Q: What surface of the target does the binder cover?

A: A mostly helical face of a winged helix-turn-helix transcriptional regulator from unclassified Euryarchaeota, where hydrophobic side chains lie among charged ones. All structures and binding outcomes here come from computation, not measurement.

Q: The target sequence is: MRILERHILLLKTVRKEEPIGIIRLSELLKLPEHKVRYSLRILQQDGIIDPTPEGAVTTPKVREFLAELTESLEHFSTAVSTLRETLK

The starting minibinder, our first lead, is: MVERFIALLPEEDREAVRAFLRGEGPRHSLGLYRTFRAVRRAAREDPAGGREVLLVFYPRILRLFFPGLSEEEIRELARRLA

Predicted starting complex, target first:
């Protein structure tokens, strides 16, 4: 969970501060640069983040990604709750 | 059967899924979730093949999102979600 939260926080920071570079992201998030680069690479592979000469920017796909993730988390949480009620 | 399902995936996801089914796939949250999204999309086209693959993925996804679950809970949830 903490690693996933880190990627989401990074994404929100890029959206707020775009365009933004790895050094500034590392400072804002208090993360090593290699972890910032890793997160950006993954998000770029899905087209959520684009590199530019001025730094990283989000793409229109960011809304769909966050909505899909939210729906998945709600689905999983409901399943966990339902199972645990059955076990009571 | 598994290869037929894998052929429905985008080419860039196919080896990641094969590696994952061998127990090798990514251990980090975002990489694992990305592969899971691709599998879920393909499962819409082949639900039976998708279920077989998802039964392997859900335990890893559940441990990622809910680290406090017991192994028994994980197995049962995987069956229910797949």
């Amino acid at each position: 969970m903490r690693i996933l939260e880190r990627h989401i926080l990074l994404l929100k920071t890029v959206r707020k501060e775009e365009p933004i570079g790895i050094i500034r992201l590392s400072e804002l998030l208090k993360l090593p640069e290699h972890k910032v680069r890793y997160s950006l690479r993954i998000l770029q592979q899905d087209g959520i983040i684009d590199p530019t000469p001025e730094g990283a920017v989000t793409t229109p796909k960011v809304r769909e990604f966050l909505a899909e993730l939210t729906e998945s988390l709600e689905h999983f949480s409901t399943a966990v709750s339902t199972l645990r009620e059955t076990l009571k | 059967m598994v290869e037929r399902f894998i052929a429905l995936l985008p080419e860039e996801d196919r080896e990641a899924v094969r590696a994952f089914l061998r127990g090798e796939g990514p251990r980090h949250s975002l990489g694992l979730y990305r592969t899971f999204r691709a599998v879920r999309r393909a499962a819409r086209e082949d639900p039976a093949g998708g279920r077989e693959v998802l039964l392997v993925f859900y335990p890893r996804i559940l441990r990622l999102f809910f680290p406090g679950l017991s192994e028994e809970e994980i197995r049962e949830l995987a069956r229910r979600l797949a």

Is R40N with L81I likely to harm binding?

A: Yes, it is predicted to be harmful. In the current lead, binder R40 hydrogen-bonds to target S72, and binder L81 rests against target H75, F76 and A79. Asparagine has less reach and isoleucine branches nearer the backbone, so either could fit poorly, but the mutant cannot be placed reliably enough to tell. Both are dropped.

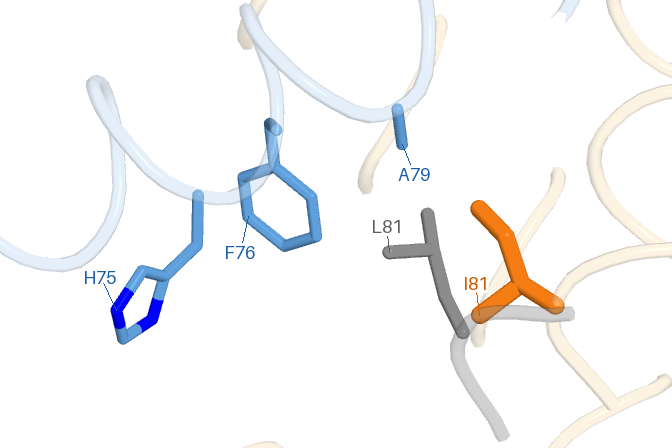
L81I beside target H75, F76 and A79, with the old side chain gray, the new one orange and target residues blue. The close-ups each come from a single predicted structure, whose polar contacts are dashed; the text follows the consensus of the predictions, so the two can differ.

Q: Quick check on E73D with L81I: gain, loss or wash?

A: A predicted loss. Binder E73 lies against target L83 and forms a salt bridge with target R84, which the shorter aspartate might struggle to reach. The mutant's position is uncertain. L81I is common to both setbacks but never appears alone, so it is only a suspect. The lead stands.

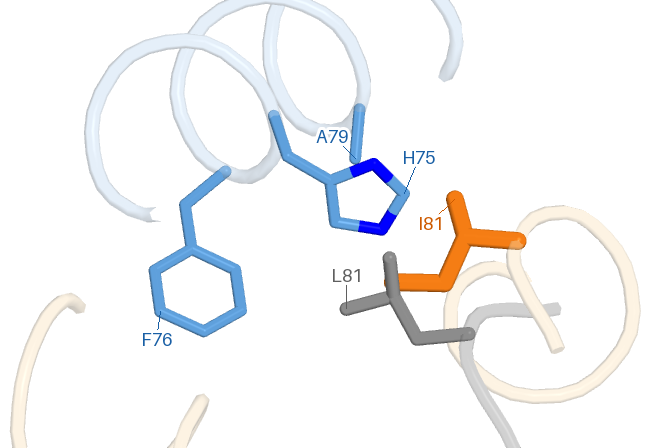
L81I near target H75, F76 and A79.

Q: Does H28D with V39A tend to improve or spoil binding?

A: It tends to improve predicted binding. Binder H28, in a loop, grazes target I3 and Y38, while D28 brushes target Y38 and I42. Binder position 39 has no lasting contact either way. These faint contacts explain neither the gain nor which substitution supplies it. Both enter the lead.

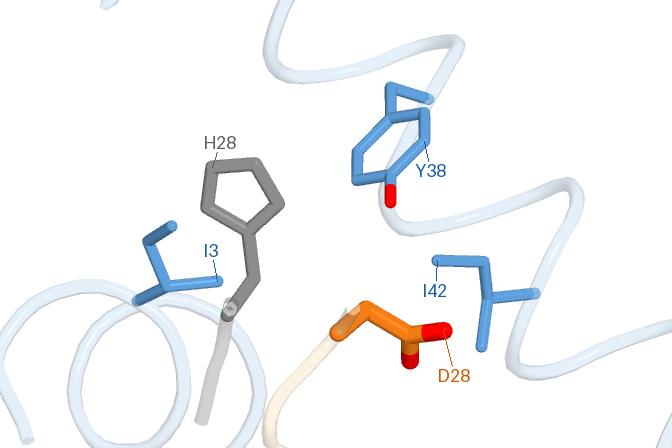
H28D with target I3, Y38 and I42.

Q: Is G31D likely to be harmful?

A: No, it is predicted to help. Binder G31, in helix 3, makes no consistent contact, whereas D31 lightly meets target I42 and Q45. Binder D28 also gains contact with target H7, and binder L30 with target L4. Replacing flexible glycine may steady the helix and seat its neighbors better. G31D is kept.

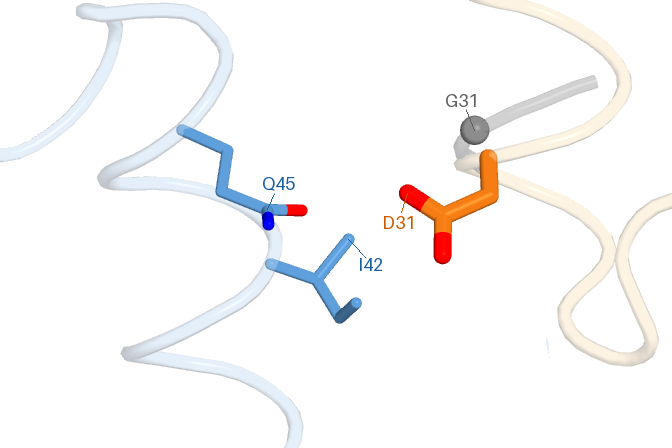
G31D with target I42 and Q45.

Q: Gain, loss or wash for S29Y?

A: A large predicted loss. Binder S29 sits against target L4 and hydrogen-bonds to its backbone. The mutant has no dependable placement, but a plausible reading is that a bulky ring cannot fit where a small hydroxyl approaches the main chain. Serine stays.

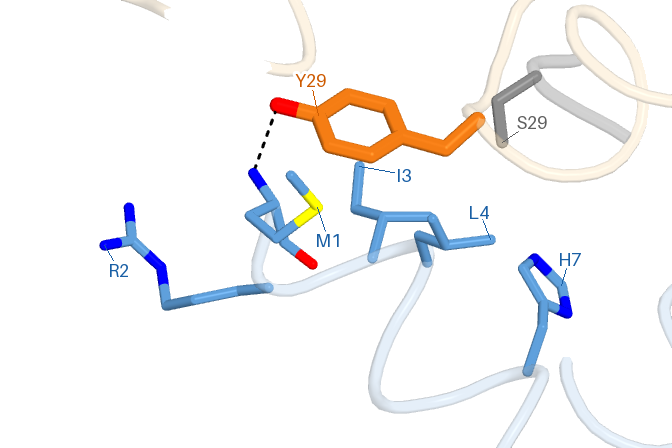
S29Y with target M1, R2, I3, L4 and H7.

Q: Would R37V improve binding or spoil it?

A: It improves predicted binding greatly. Binder R37 forms a salt bridge with target E68, and V37 simply nestles against that residue. Binder D28, Y33 and R34 gain packing with target I42, S72 and F65, respectively. Meanwhile, binder D28 loses packing with target H7, binder S29 with target L4, and binder R34 gives up its salt bridge to target D46. A compact side chain may let helix 3 settle better, outweighing the lost charge pairs. R37V joins the lead.

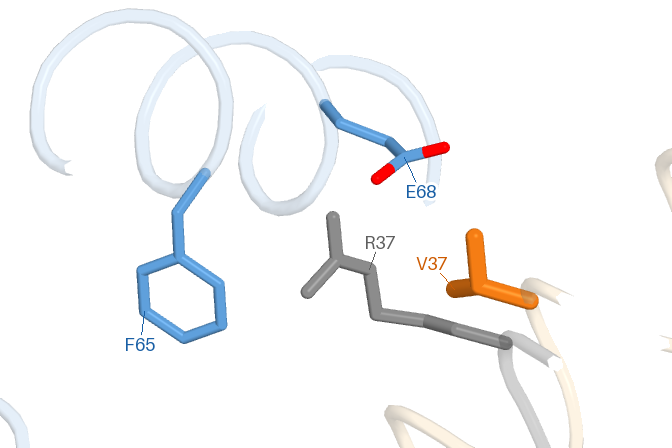
R37V with target F65 and E68.

Q: Is D28S likely to hurt?

A: Yes, severely, in the prediction. Binder D28 now hydrogen-bonds to target H7 and Y38 and lies against target Y38 and I42. Serine only skims the latter pair. Binder S29 and L64 also lose hydrogen bonds to the backbone of target L4 and R2, and new salt bridges from binder R34 and R40 do not compensate. The carboxylate appears to anchor this loop, so D28 stays.

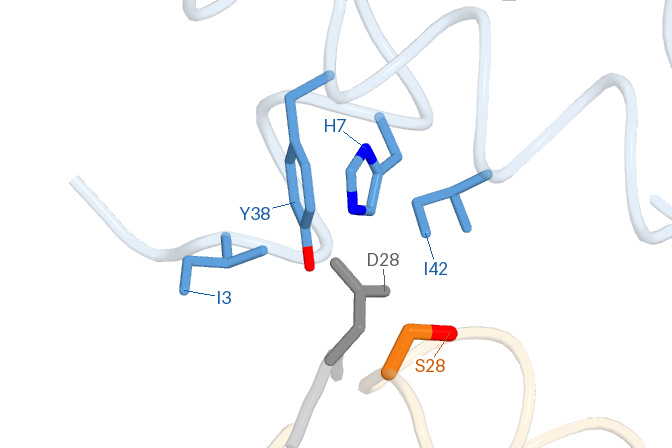
D28S with target I3, H7, Y38 and I42.

Q: What about R34K with L81A: gain, loss or wash?

A: A large computed loss. Binder K34 touches target D46 and F65 as arginine does, but A81 gives up the leucine's hold on target H75, F76 and A79. Binder Y33 gains a hydrogen bond to the backbone of target L69, and binder L62 reaches target F76. The lost leucine packing is the likelier cause, though the pair is not separated. Neither is kept.

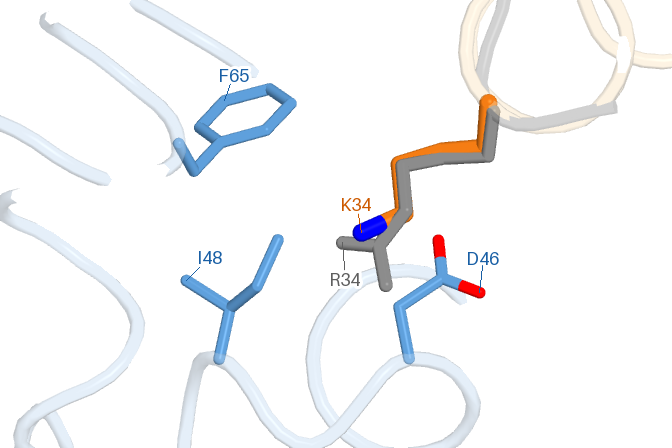
R34K with target D46, I48 and F65.

Q: Does S29T tend to help or spoil binding?

A: It tends to spoil predicted binding. Binder T29 keeps the hydrogen bond to the backbone of target L4, but binder L64 loses its contacts with target R2 and L4. Binder R34 trades packing on target F65 for a salt bridge with target D46, and binder F65 picks up target M1. As with tyrosine, extra bulk seems unwelcome, with even a methyl group perhaps shifting the interface. The lead is unchanged.

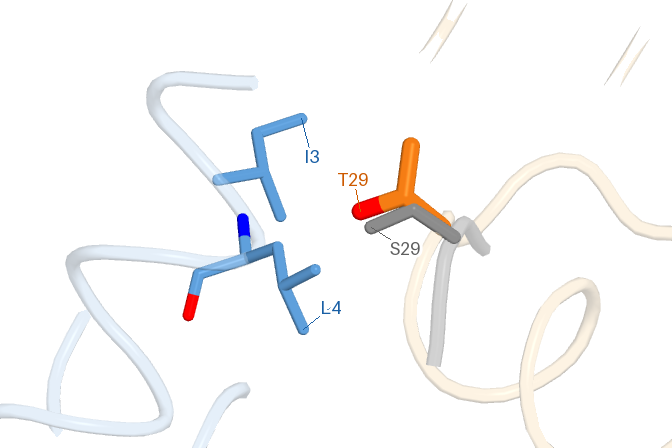
S29T with target I3 and L4.

Q: Is V37P with E45A likely to be harmful?

A: Yes, it is predicted to be very harmful. Binder V37 leans on target E68, while binder E45 has no regular partner on the target. The mutant's placement is unreliable. Proline lacks the backbone NH that a helix needs and could distort helix 3, although E45A may contribute. Both are discarded.

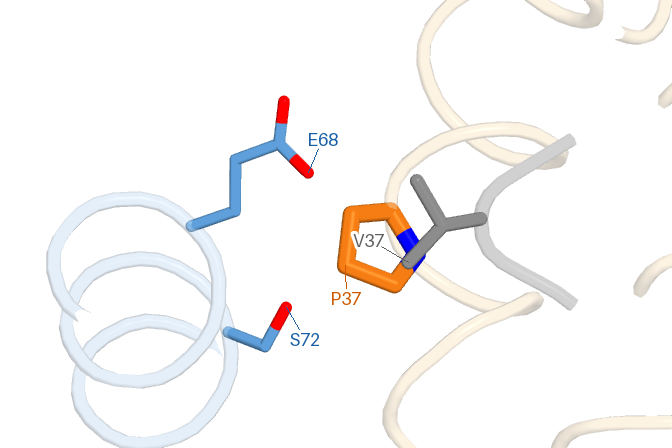
V37P with target E68 and S72.

Q: Gain, loss or wash for R34L with R63F?

A: A predicted gain. Binder L34 keeps arginine's packing against target D46 and F65, and binder position 63 only grazes target R2 before and after. Binder R40 gains a salt bridge with target E68. Leucine may suit the neighboring aromatic ring and favors a helix, but the credit cannot be divided. Both are carried forward.

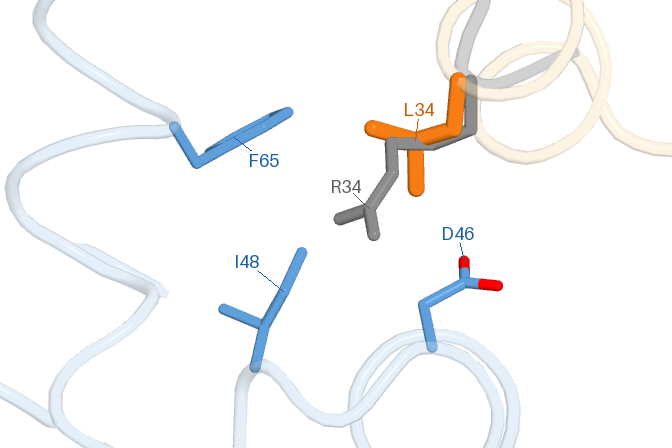
R34L with target D46, I48 and F65.

Q: Does L34G improve or spoil things?

A: It spoils predicted binding badly. Binder L34 covers target D46 and F65, and glycine keeps neither contact. Arginine, lysine and leucine all reach these residues, suggesting that the site needs a substantial side chain, charged or not. Glycine may also loosen the helix. L34 stays.

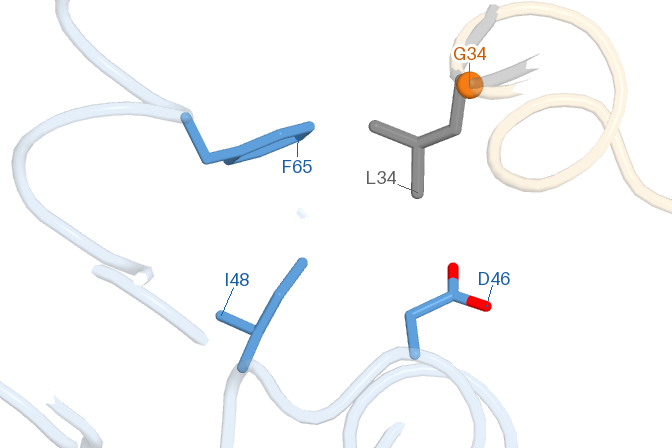
L34G with target D46, I48 and F65.

Q: Is R41S with L69A likely to do harm?

A: Yes, a large drop is predicted. Binder R41 forms salt bridges with target E64 and E68, and binder L69, in a loop, touches target V80. Neither small replacement holds a contact. Binder F66 also loses target S77, while binder R80 gains target L83. Lost charge pairing, lost hydrophobic contact or both could be responsible. The current lead remains.

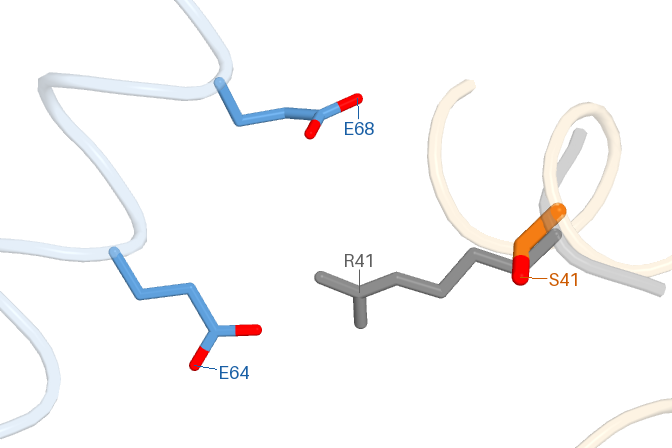
R41S with target E64 and E68.

Q: And L32M with R40Y: gain, loss or wash?

A: A large predicted loss. Binder L32 has no stable target contact, but binder R40 pairs with target E68 and hydrogen-bonds to target S72. Tyrosine, like asparagine, lacks arginine's charge and flexible reach. That is only a possible cause, since the mutant's position is uncertain and methionine could affect the binder's fold. Neither is adopted.

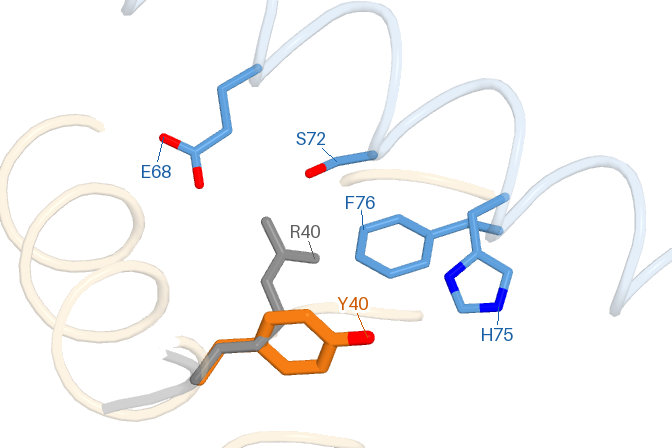
R40Y with target E68, S72, H75 and F76, the mutant overlaid on the earlier design's pose.

Q: Would I61N with E76V tend to improve or spoil binding?

A: It spoils predicted binding markedly. Binder position 61 still touches target F76, and binder position 76 still touches target L83. Binder L62 gains target F76, while binder F65 loses target L73. These modest shifts do not readily explain so large a drop. Polar asparagine may be a poor neighbor for an aromatic ring, or valine may weaken helix 5. Both are rejected.

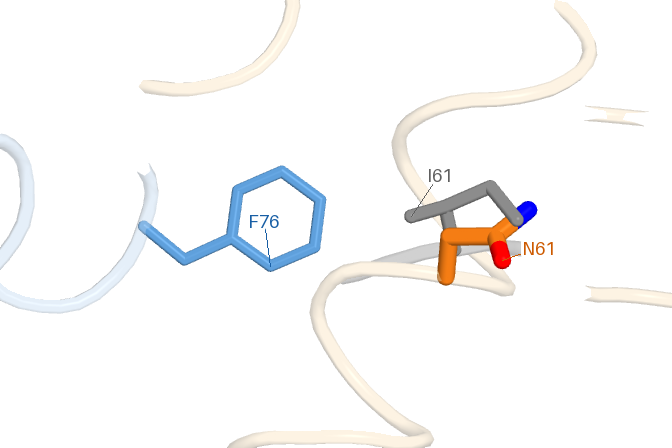
I61N with target F76.

Q: Is E73R likely to be harmful?

A: Yes, strongly so in the prediction. Binder E73 touches target L83 and pairs with target R84, so arginine would put like charges together. The mutant has no trustworthy placement, leaving repulsion an inference. Together with the aspartate mutant, this hints that both charge and length matter. E73 stays.

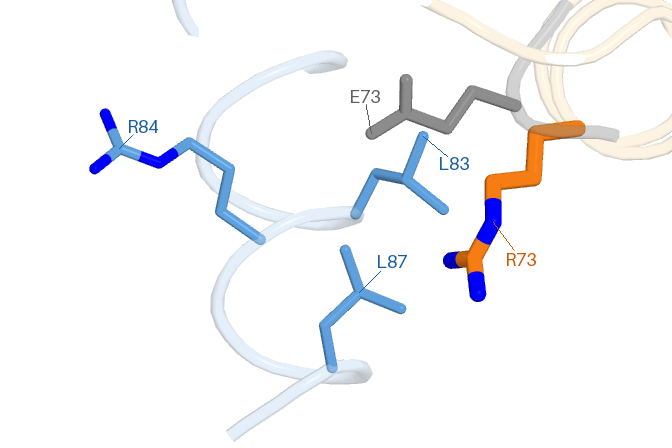
E73R with target L83, R84 and L87.

Q: Gain, loss or wash for F65A with L77W?

A: A large predicted loss. Binder F65 fits among target L4, L69, L73 and F76, and binder L77 meets target A79, V80 and L83. Alanine could leave a cavity and tryptophan could crowd its site, but the mutant cannot be positioned with confidence, and neither effect is isolated. Neither is kept.

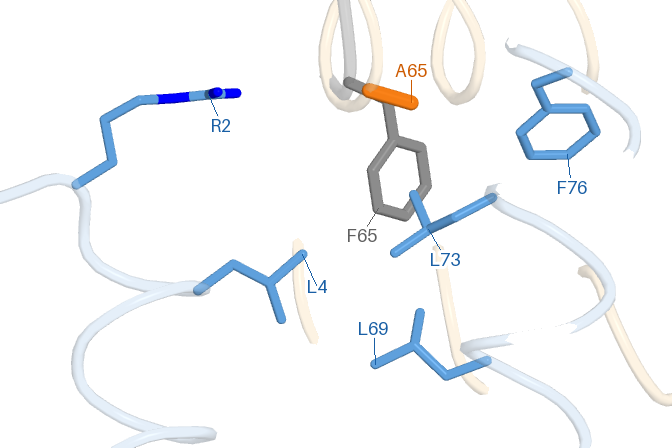
F65A with target R2, L4, L69, L73 and F76, the mutant overlaid on the earlier design's pose.

Q: Which design comes out best overall?

A: The lead carrying H28D, G31D, R34L, R37V, V39A and R63F. Its modelled interface is confident, and its predicted binding is far better than the starting design's.

Its sequence is: MVERFIALLPEEDREAVRAFLRGEGPRDSLDLYLTFVAARRAAREDPAGGREVLLVFYPRILFLFFPGLSEEEIRELARRLA

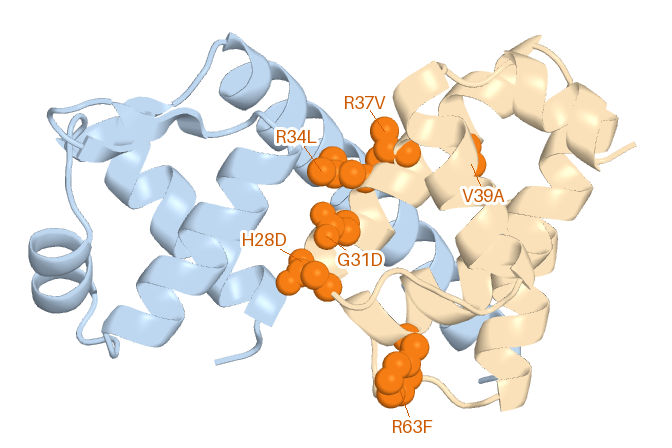
The final complex, with the target pale blue, the binder pale orange and side chains that differ from the start as orange spheres.

Q: What does this target want from a binder?

A: The predictions favor a broad hydrophobic contact. Binder F36, Y58, I61, F65, F66 and L81 gather around target F76, binder L69 and L77 cover target V80, and binder L30, Y33 and L34 meet target F65. Several of these are never substituted, so their importance rests on modelled contacts alone.

Around them, the predictions favor aspartate at binder 28 for target H7 and Y38, a small serine at binder 29 for the backbone of target L4, and compact valine at binder 37. Binder R40 and R41 complement the acidic patch at target E64 and E68, and binder E73 complements target R84. Aspartate is preferred to glycine at binder 31, despite lying near the like charge of target D46.

They disfavor added bulk at binder 29, glycine at 34 and positive charge at 73. Less certainly, because the substitutions come in pairs, they argue against proline in helix 3 and against shrinking the hydrophobic anchors. Extra salt bridges do not guarantee better predicted binding, and close fit can matter more.